# A nanobody against a Geomicrobium thioesterase domain

The binder covers a patch where the end of a helix, bearing neighbouring tyrosines, lies beside strands that mix acidic and hydrophobic side chains. Loops border the patch. The target is a thioesterase domain-containing protein from Geomicrobium, and the binder is a nanobody (VHH).

Target sequence: MGVAKQSPFYQLLGFQDGLDGDENVYLQLEIREDHLNNNGSLHGGVHATMLDNVFGAMIYYKTGCRNLTISLHVHYLAPAREGVLTAKGSFMQLGYKSAQLDGYIYDEDDQLIAKGSGTFKLLREAKS

Starting nanobody: EVQLVESGGGLVQAGGSLRLSCVASGITIENKIMAWYRQPPGNERDWVATISRLGTFYADSVKGRFTVSRDNAKNTLYLQMNSLEPEDTATYYCWDPDNDIWGQGTLVTVSS

This is the structural model for those sequences.
Amino acid sequence: MGVAKQSPFYQLLGFQDGLDGDENVYLQLEIREDHLNNNGSLHGGVHATMLDNVFGAMIYYKTGCRNLTISLHVHYLAPAREGVLTAKGSFMQLGYKSAQLDGYIYDEDDQLIAKGSGTFKLLREAKS
Amino acid sequence: EVQLVESGGGLVQAGGSLRLSCVASGITIENKIMAWYRQPPGNERDWVATISRLGTFYADSVKGRFTVSRDNAKNTLYLQMNSLEPEDTATYYCWDPDNDIWGQGTLVTVSS
Repeated sequence: MGVAKQSPFYQLLGFQDGLDGDENVYLQLEIREDHLNNNGSLHGGVHATMLDNVFGAMIYYKTGCRNLTISLHVHYLAPAREGVLTAKGSFMQLGYKSAQLDGYIYDEDDQLIAKGSGTFKLLREAKS
Repeated sequence: EVQLVESGGGLVQAGGSLRLSCVASGITIENKIMAWYRQPPGNERDWVATISRLGTFYADSVKGRFTVSRDNAKNTLYLQMNSLEPEDTATYYCWDPDNDIWGQGTLVTVSS
């Protein structure tokens, strides 16, 4: 597809990408039982992966560059057990070699489930 | 062999328009992510616009003035540049990120 192949982990979790308005890349996840921790709530690794992947997609769509996560910070604000989550973000900084992004995960009622920030290295491999 | 060949650059007065073309061979550009970059004299390459299966994306400096598109039958990427300003003077490149292939570039000079 036009987007670079999604990782096996991305596919395992079941993320779906989309565009909200002109340029607002988002990811969605329909929560499944195998996403849950032992307390029946969304596993914290799922929130983290969702933010990491929406940031990576935002960079990729805007620049075409593959990227590497340097750091990712996540604040878990409310539990989620079912339904569809949506992750969105914004660039705090976009440079030639690096990017910083903030992002948010909302449920279907627009409740803020988690927020985070990430720093990424942009891979600008070959140019002539 | 994958090749990207830009054309359509030239000298234009401020307020004018140009359409750049990027003909691709060795790949099919339909639904691929493809990008336009520009390099002003003495500066680094700057992102201009991206087209993907989801839609199009633009740098703030060109939003509303430039439009990226493609003609799948001709395997050609376009950049329509309207309301050109002297600050748009640069060599414009198309880029295939998946194969990391750049075109040779086409020079656009916008005079006041």

Every structure and binding effect described here is inferred by computation, and none is measured. Numbering runs sequentially along each chain and follows no antibody scheme.

At the start, the nanobody's CDR2 covers the target's strands and Y61, its framework hydrogen-bonds to the helix end, and CDR3 lies over the following loop. All swaps are in the binder. Each mutant is compared with the template, the best design so far.

## 1. R53->T and F57->K

With R53->T and F57->K in CDR2, the mutant underperforms the starting template in silico. Binder R53 forms a salt bridge with target D17 and rests on V3, while binder F57 packs against target L19, E23, V25 and Y61. The mutant cannot be placed with confidence. Threonine lacks the charge for the bridge and lysine lacks a flat hydrophobic face, so either loss could be responsible.

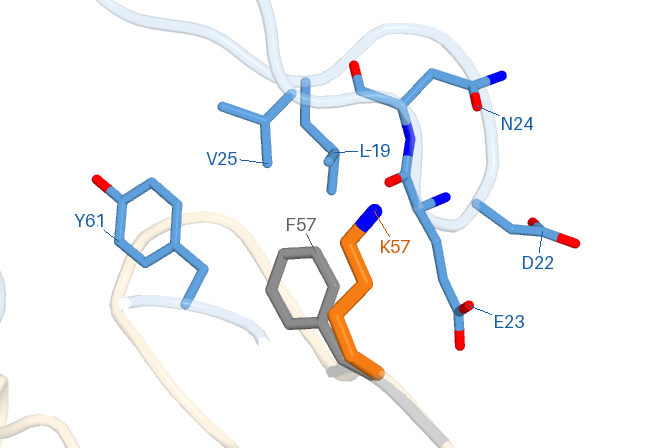
F57->K laid onto the template's pose near target L19, E23, V25 and Y61, with the old side chain gray, the new one orange and target residues blue. Dashes in these pictures mark polar contacts in a single prediction; the description keeps to bonds found in a majority of the models.

## 2. S52->T and R53->S

The CDR2 pair S52->T and R53->S also underperforms in silico. Binder S52 sits against target Y61, where threonine's extra methyl may crowd the ring. Serine at 53 cannot supply arginine's salt bridge to target D17. No reliable pose emerges to separate these possibilities.

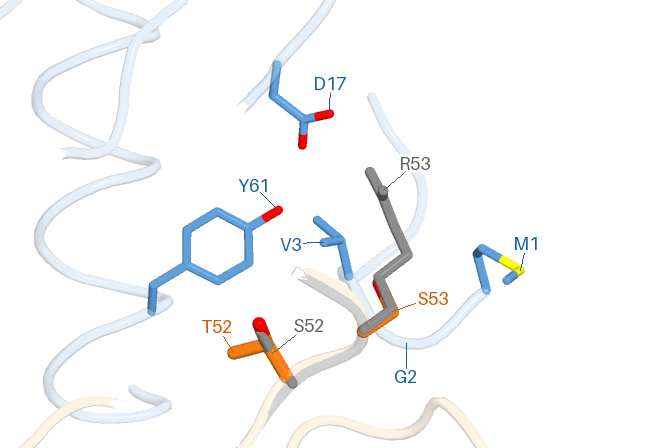
S52->T and R53->S laid onto the template's pose, with target V3, D17 and Y61.

## 3. K32->Y and T56->L

Combining K32->Y in CDR1 with T56->L in CDR2 gives a mutant that far outperforms the template in silico. Binder K32 has no steady partner, whereas the tyrosine grazes target M1, G2 and V3. At 56, threonine brushes target E23 and leucine brushes both D22 and E23. Such light contacts do not explain so large a gain, and neither swap can be credited alone. Both enter the template.

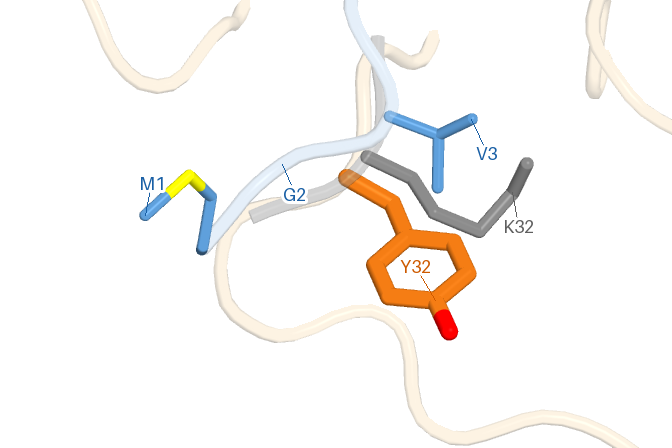
K32->Y beside target M1, G2 and V3.

## 4. Y32->L and I33->F

In CDR1, Y32->L with I33->F underperforms badly in silico. Binder Y32 only skims the target's N-terminus, but I33 packs against target Y60 and Y61. A rigid phenyl ring may be too bulky for that spot, although the mutant has no dependable pose in which to check.

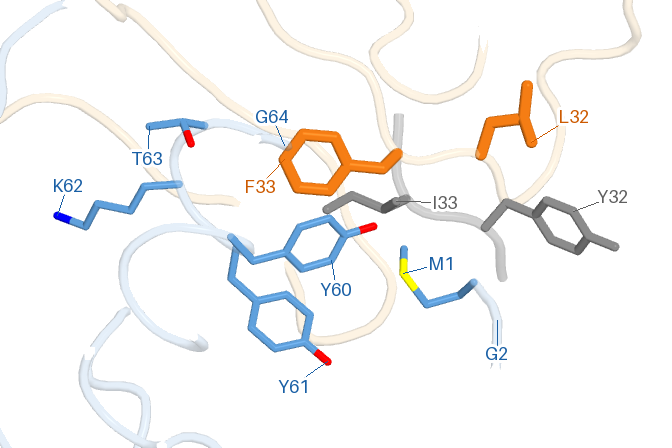
Y32->L and I33->F, with target M1, G2, Y60 and Y61.

## 5. N31->D and Y58->K

The mutant carrying N31->D in CDR1 and Y58->K in CDR2 underperforms by a wide margin in silico. Binder N31 lightly touches target M1, G2 and V3, and Y58 hydrogen-bonds to target E23 through its backbone. Lysine keeps that backbone and might seem a good match for a glutamate, yet the model finds no convincing placement. The old contacts offer no clear reason.

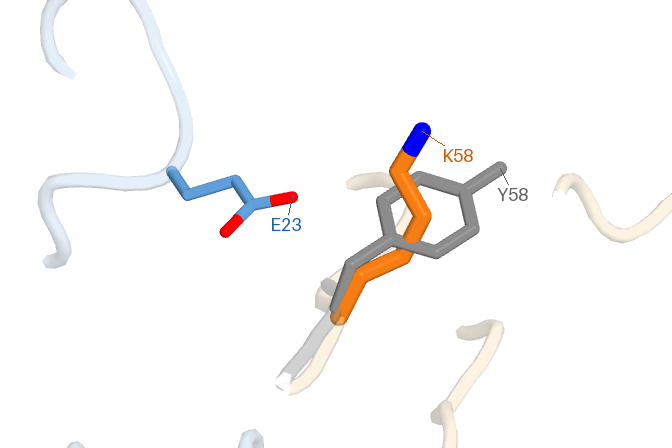
Y58->K next to target E23.

## 6. R53->N and L54->I

Swapping R53->N and L54->I in CDR2 produces a mutant that heavily underperforms in silico. Neutral asparagine cannot replace the salt bridge to target D17. Binder L54 fits against target D17, G18 and Y61, and isoleucine, though equally hydrophobic, branches closer to the backbone. The pose becomes uncertain, perhaps through lost charge, altered shape or both.

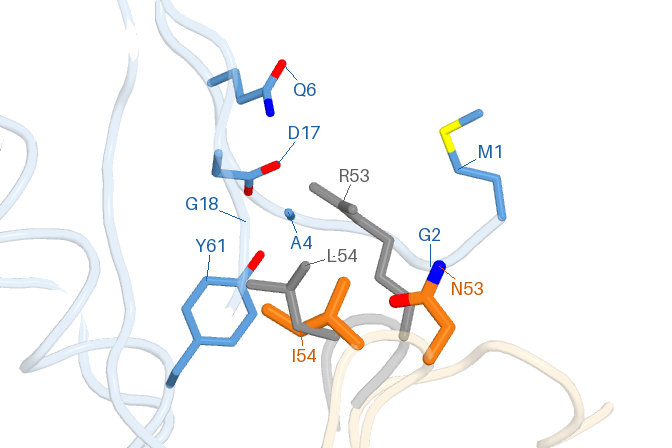
R53->N and L54->I laid onto the template's pose, near target D17, G18 and Y61.

## 7. L54->A and W95->Q

In silico, L54->A in CDR2 plus W95->Q in CDR3 underperforms severely. Binder L54 covers target G18 and its neighbours, and W95 lies on target G64 and C65. Glycine leaves its backbone exposed, so a large side chain can pack closely over it. Both swaps remove such hydrophobic cover, which plausibly explains why no firm pose is found.

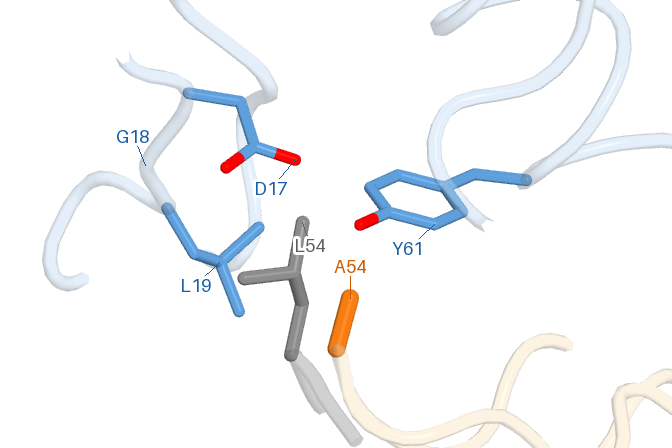
L54->A, with target D17, G18, L19 and Y61.

## 8. Y32->K and I33->F

The CDR1 swaps Y32->K and I33->F together underperform greatly in silico, and the pose is unresolved. Lysine gives up tyrosine's faint contact with the target's N-terminus, but it is also the starting residue, which allowed a defined complex. Suspicion therefore falls on phenylalanine, shared with mutant 4, which may crowd target Y60 and Y61. It is never tested alone.

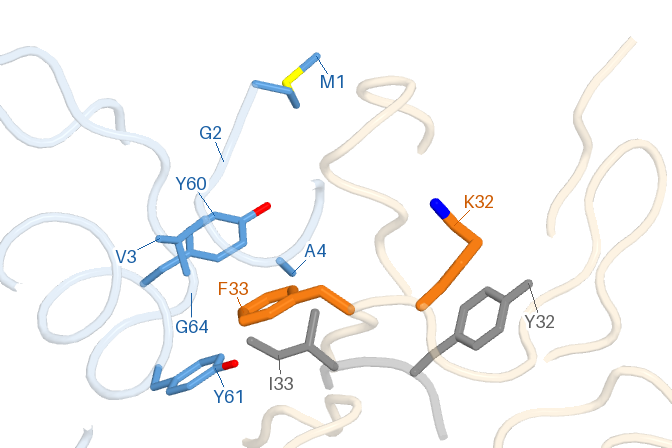
Y32->K and I33->F near target M1, G2, V3, Y60 and Y61.

## 9. S52->N and L56->T

Pairing S52->N with L56->T in CDR2 makes a mutant that underperforms sharply in silico, with no trustworthy pose. Asparagine puts a larger polar group where serine meets target Y61. Threonine undoes one swap from mutant 3, removing the leucine that grazes target D22 and E23. Position 52 may be short of room, but the reversal at 56 could matter as well.

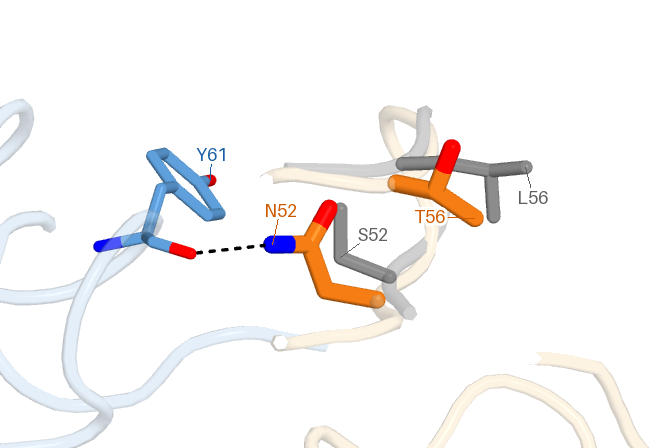
S52->N and L56->T, with target Y61.

## 10. Y58->K and P97->N

Y58->K in CDR2, now joined by P97->N in CDR3, again underperforms by a long way in silico. Binder Y58 provides the backbone bond to target E23, and P97 rests on target G64. Asparagine replaces that compact, rigid ring with a flexible polar group. The binding mode is left undetermined, and since mutant 5 shares the lysine, the proline swap need not be the cause.

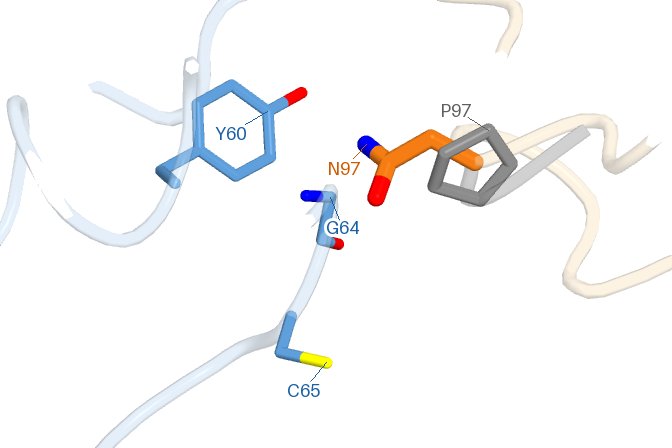
P97->N laid onto the template's pose, beside target Y60, G64 and C65.

## 11. L54->S and D98->S

The serine swaps L54->S in CDR2 and D98->S in CDR3 underperform drastically in silico. Serine is too small to reproduce leucine's packing on target D17, G18 and Y61. It may also miss the hydrogen bond that binder D98 makes to target Y60. With no credible pose, the cost cannot be divided between them.

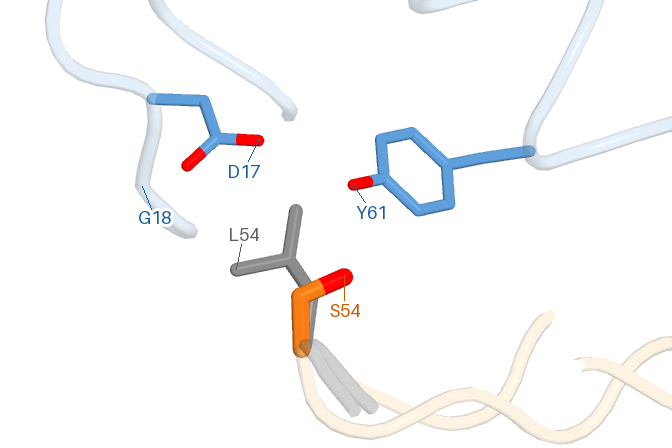
L54->S laid onto the template's pose, near target D17, G18 and Y61.

## 12. Y32->E and D98->P

With Y32->E in CDR1 and D98->P in CDR3, the mutant outperforms the template in silico. Glutamate makes no lasting contact where tyrosine grazed the target's N-terminus. Proline gives up the hydrogen bond to target Y60 and only brushes Y60 and A4. The contacts do not account for the gain, though a second proline beside binder P97 may stiffen the loop. Evidently neither the tyrosine nor that hydrogen bond is essential. Both swaps are carried forward.

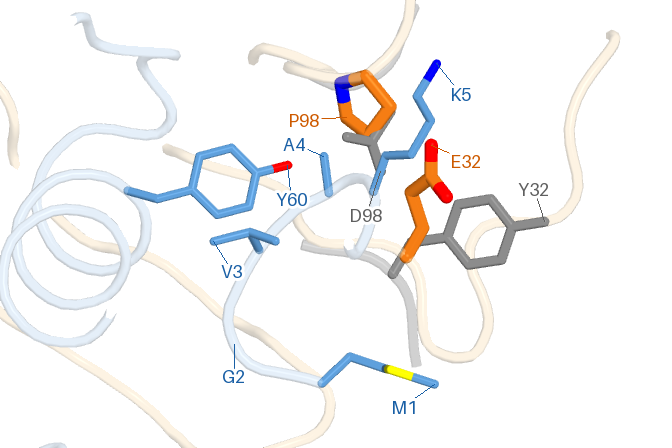
Y32->E and D98->P, with target M1, G2, V3, A4 and Y60.

## 13. I33->L and Y58->H

The combination of I33->L in CDR1 and Y58->H in CDR2 outperforms the new template in silico. Leucine preserves the packing on target Y60 and Y61. Histidine keeps the backbone bond to target E23 and adds a side-chain hydrogen bond to it, as suits a ring that can donate to a carboxylate. Binder F57 also gains contact with target K62. The added bond is a plausible source of the gain, but leucine may contribute. This mutant becomes the template.

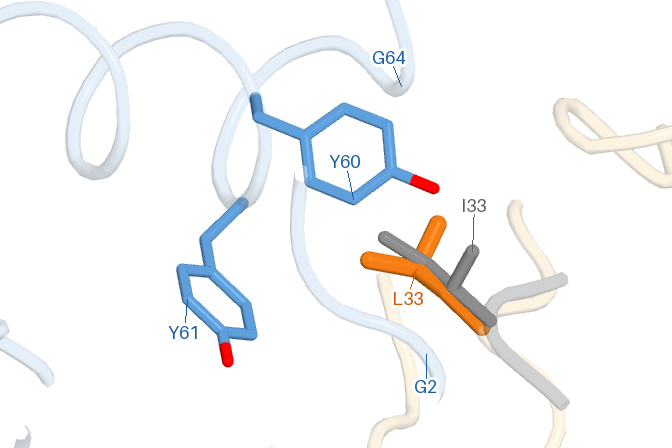
I33->L beside target Y60, Y61 and G64.

## 14. L54->P and I101->M

Introducing L54->P in CDR2 and I101->M in CDR3 yields a mutant that far underperforms in silico and has no well-defined pose. Binder I101 has no steady target contact, so position 54 is the likelier cause. Proline constrains the backbone and probably lacks leucine's reach across target D17, G18 and Y61.

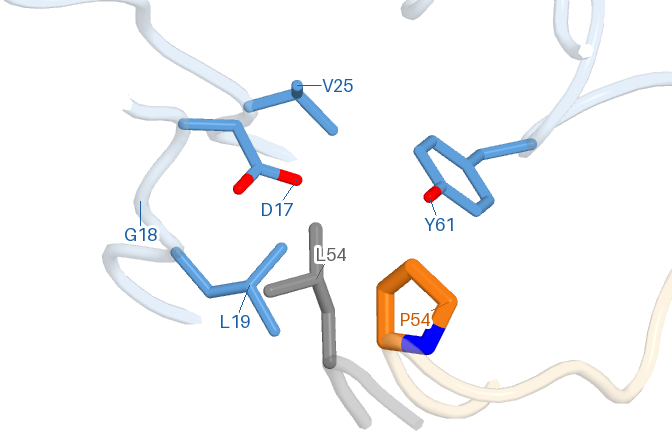
L54->P, with target D17, G18, L19 and Y61.

## 15. L54->D and P98->A

L54->D in CDR2 together with P98->A in CDR3 underperforms steeply in silico. The binder shifts. Aspartate still meets target Y61 but leaves D17 and G18, perhaps repelled by D17's like charge. Position 98 trades light contact with target Y60 and R66 for a brush with K127. Binder L33 moves off the target's tyrosines onto T63, and binder Y37 exchanges its hydrogen bond to the T63 backbone for one to target G95.

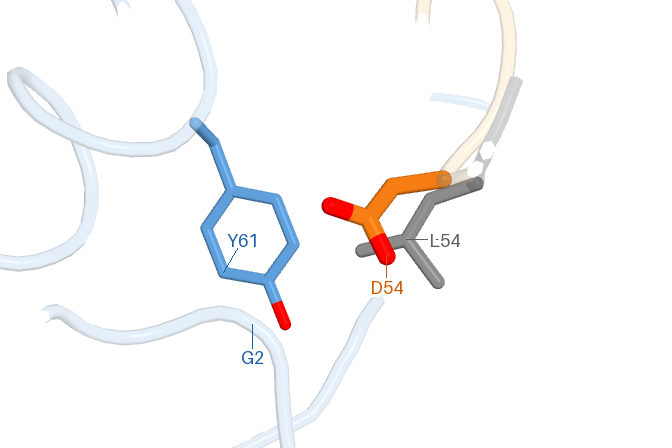
L54->D near target G2 and Y61, with the old binder laid onto the new pose.

## 16. L33->P and R53->D

The mutant with L33->P in CDR1 and R53->D in CDR2 underperforms strongly in silico. Proline probably cannot fill leucine's place against target Y60 and Y61. Aspartate puts a negative charge where arginine paired with target D17. Either could explain why the model settles on no clear pose.

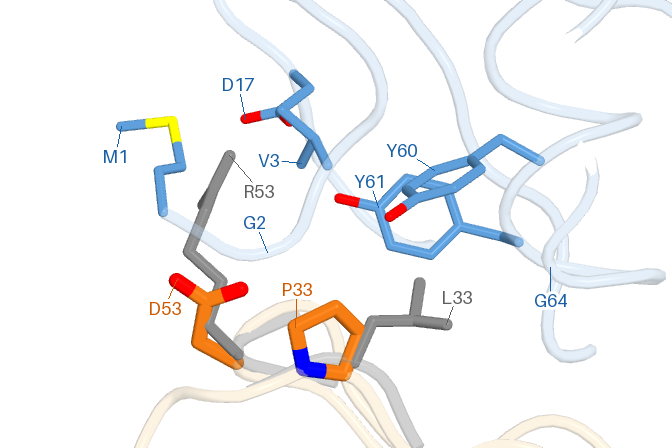
L33->P and R53->D laid onto the template's pose, with target D17, Y60 and Y61.

## 17. L33->R and L54->D

Together, L33->R in CDR1 and L54->D in CDR2 underperform in silico. The binder is displaced: arginine lies on target T63 and G64 instead of Y60 and Y61, and aspartate keeps only target Y61. Binder Y37 loses its hydrogen bonds to target T63 and R124, while binder W47 moves from target T63 to L94. Mutant 15 also carries D54 and also shifts, suggesting that a charge here unseats CDR2.

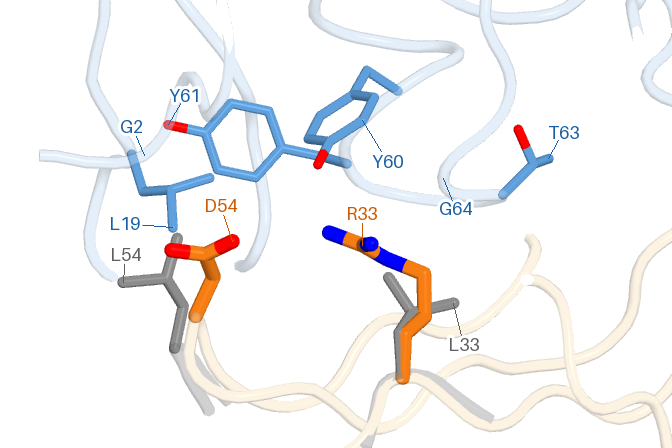
L33->R and L54->D near target Y60, Y61, T63 and G64, with the old binder laid onto the new pose.

## The resulting design

Mutant 13 is the best overall. It far outperforms the starting nanobody in silico, and its interface is predicted with confidence. Its net changes are K32->E, I33->L, T56->L, Y58->H and D98->P.

Final nanobody: EVQLVESGGGLVQAGGSLRLSCVASGITIENELMAWYRQPPGNERDWVATISRLGLFHADSVKGRFTVSRDNAKNTLYLQMNSLEPEDTATYYCWDPPNDIWGQGTLVTVSS

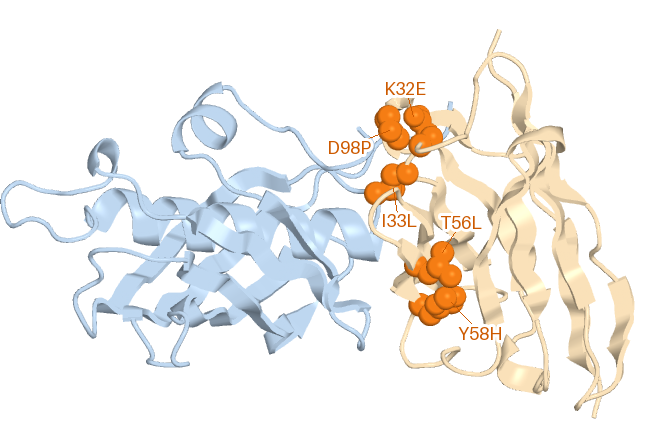
The final complex, with the target pale blue, the binder pale orange and side chains that differ from the start as orange spheres.

## What this target wants

The predictions favor close packing around target Y61, supplied by binder L33, T50, S52, L54 and F57. They favor leucine or isoleucine at 33, a small serine at 52, leucine at 54 and an aromatic ring at 57. Beside this core, the target's acids suit polar binder partners: R53 for D17, and H58 and framework K63 for E23.

Binder Y37, W47 and T50 hydrogen-bond to the backbone at the target's helix end, though none is varied here. Binder W95 and P97 cover the loop at target G64. At the rim, the favored design has E32, L56 and P98, whose contacts say little about why.

Because every swap comes paired, individual preferences remain inferences. The predictions argue against replacing L54 or R53, enlarging S52, putting phenylalanine, proline or arginine at 33, and placing lysine at 57 or 58. They favor keeping the hydrophobic core and its flanking salt bridges while making conservative changes or exploring the rim.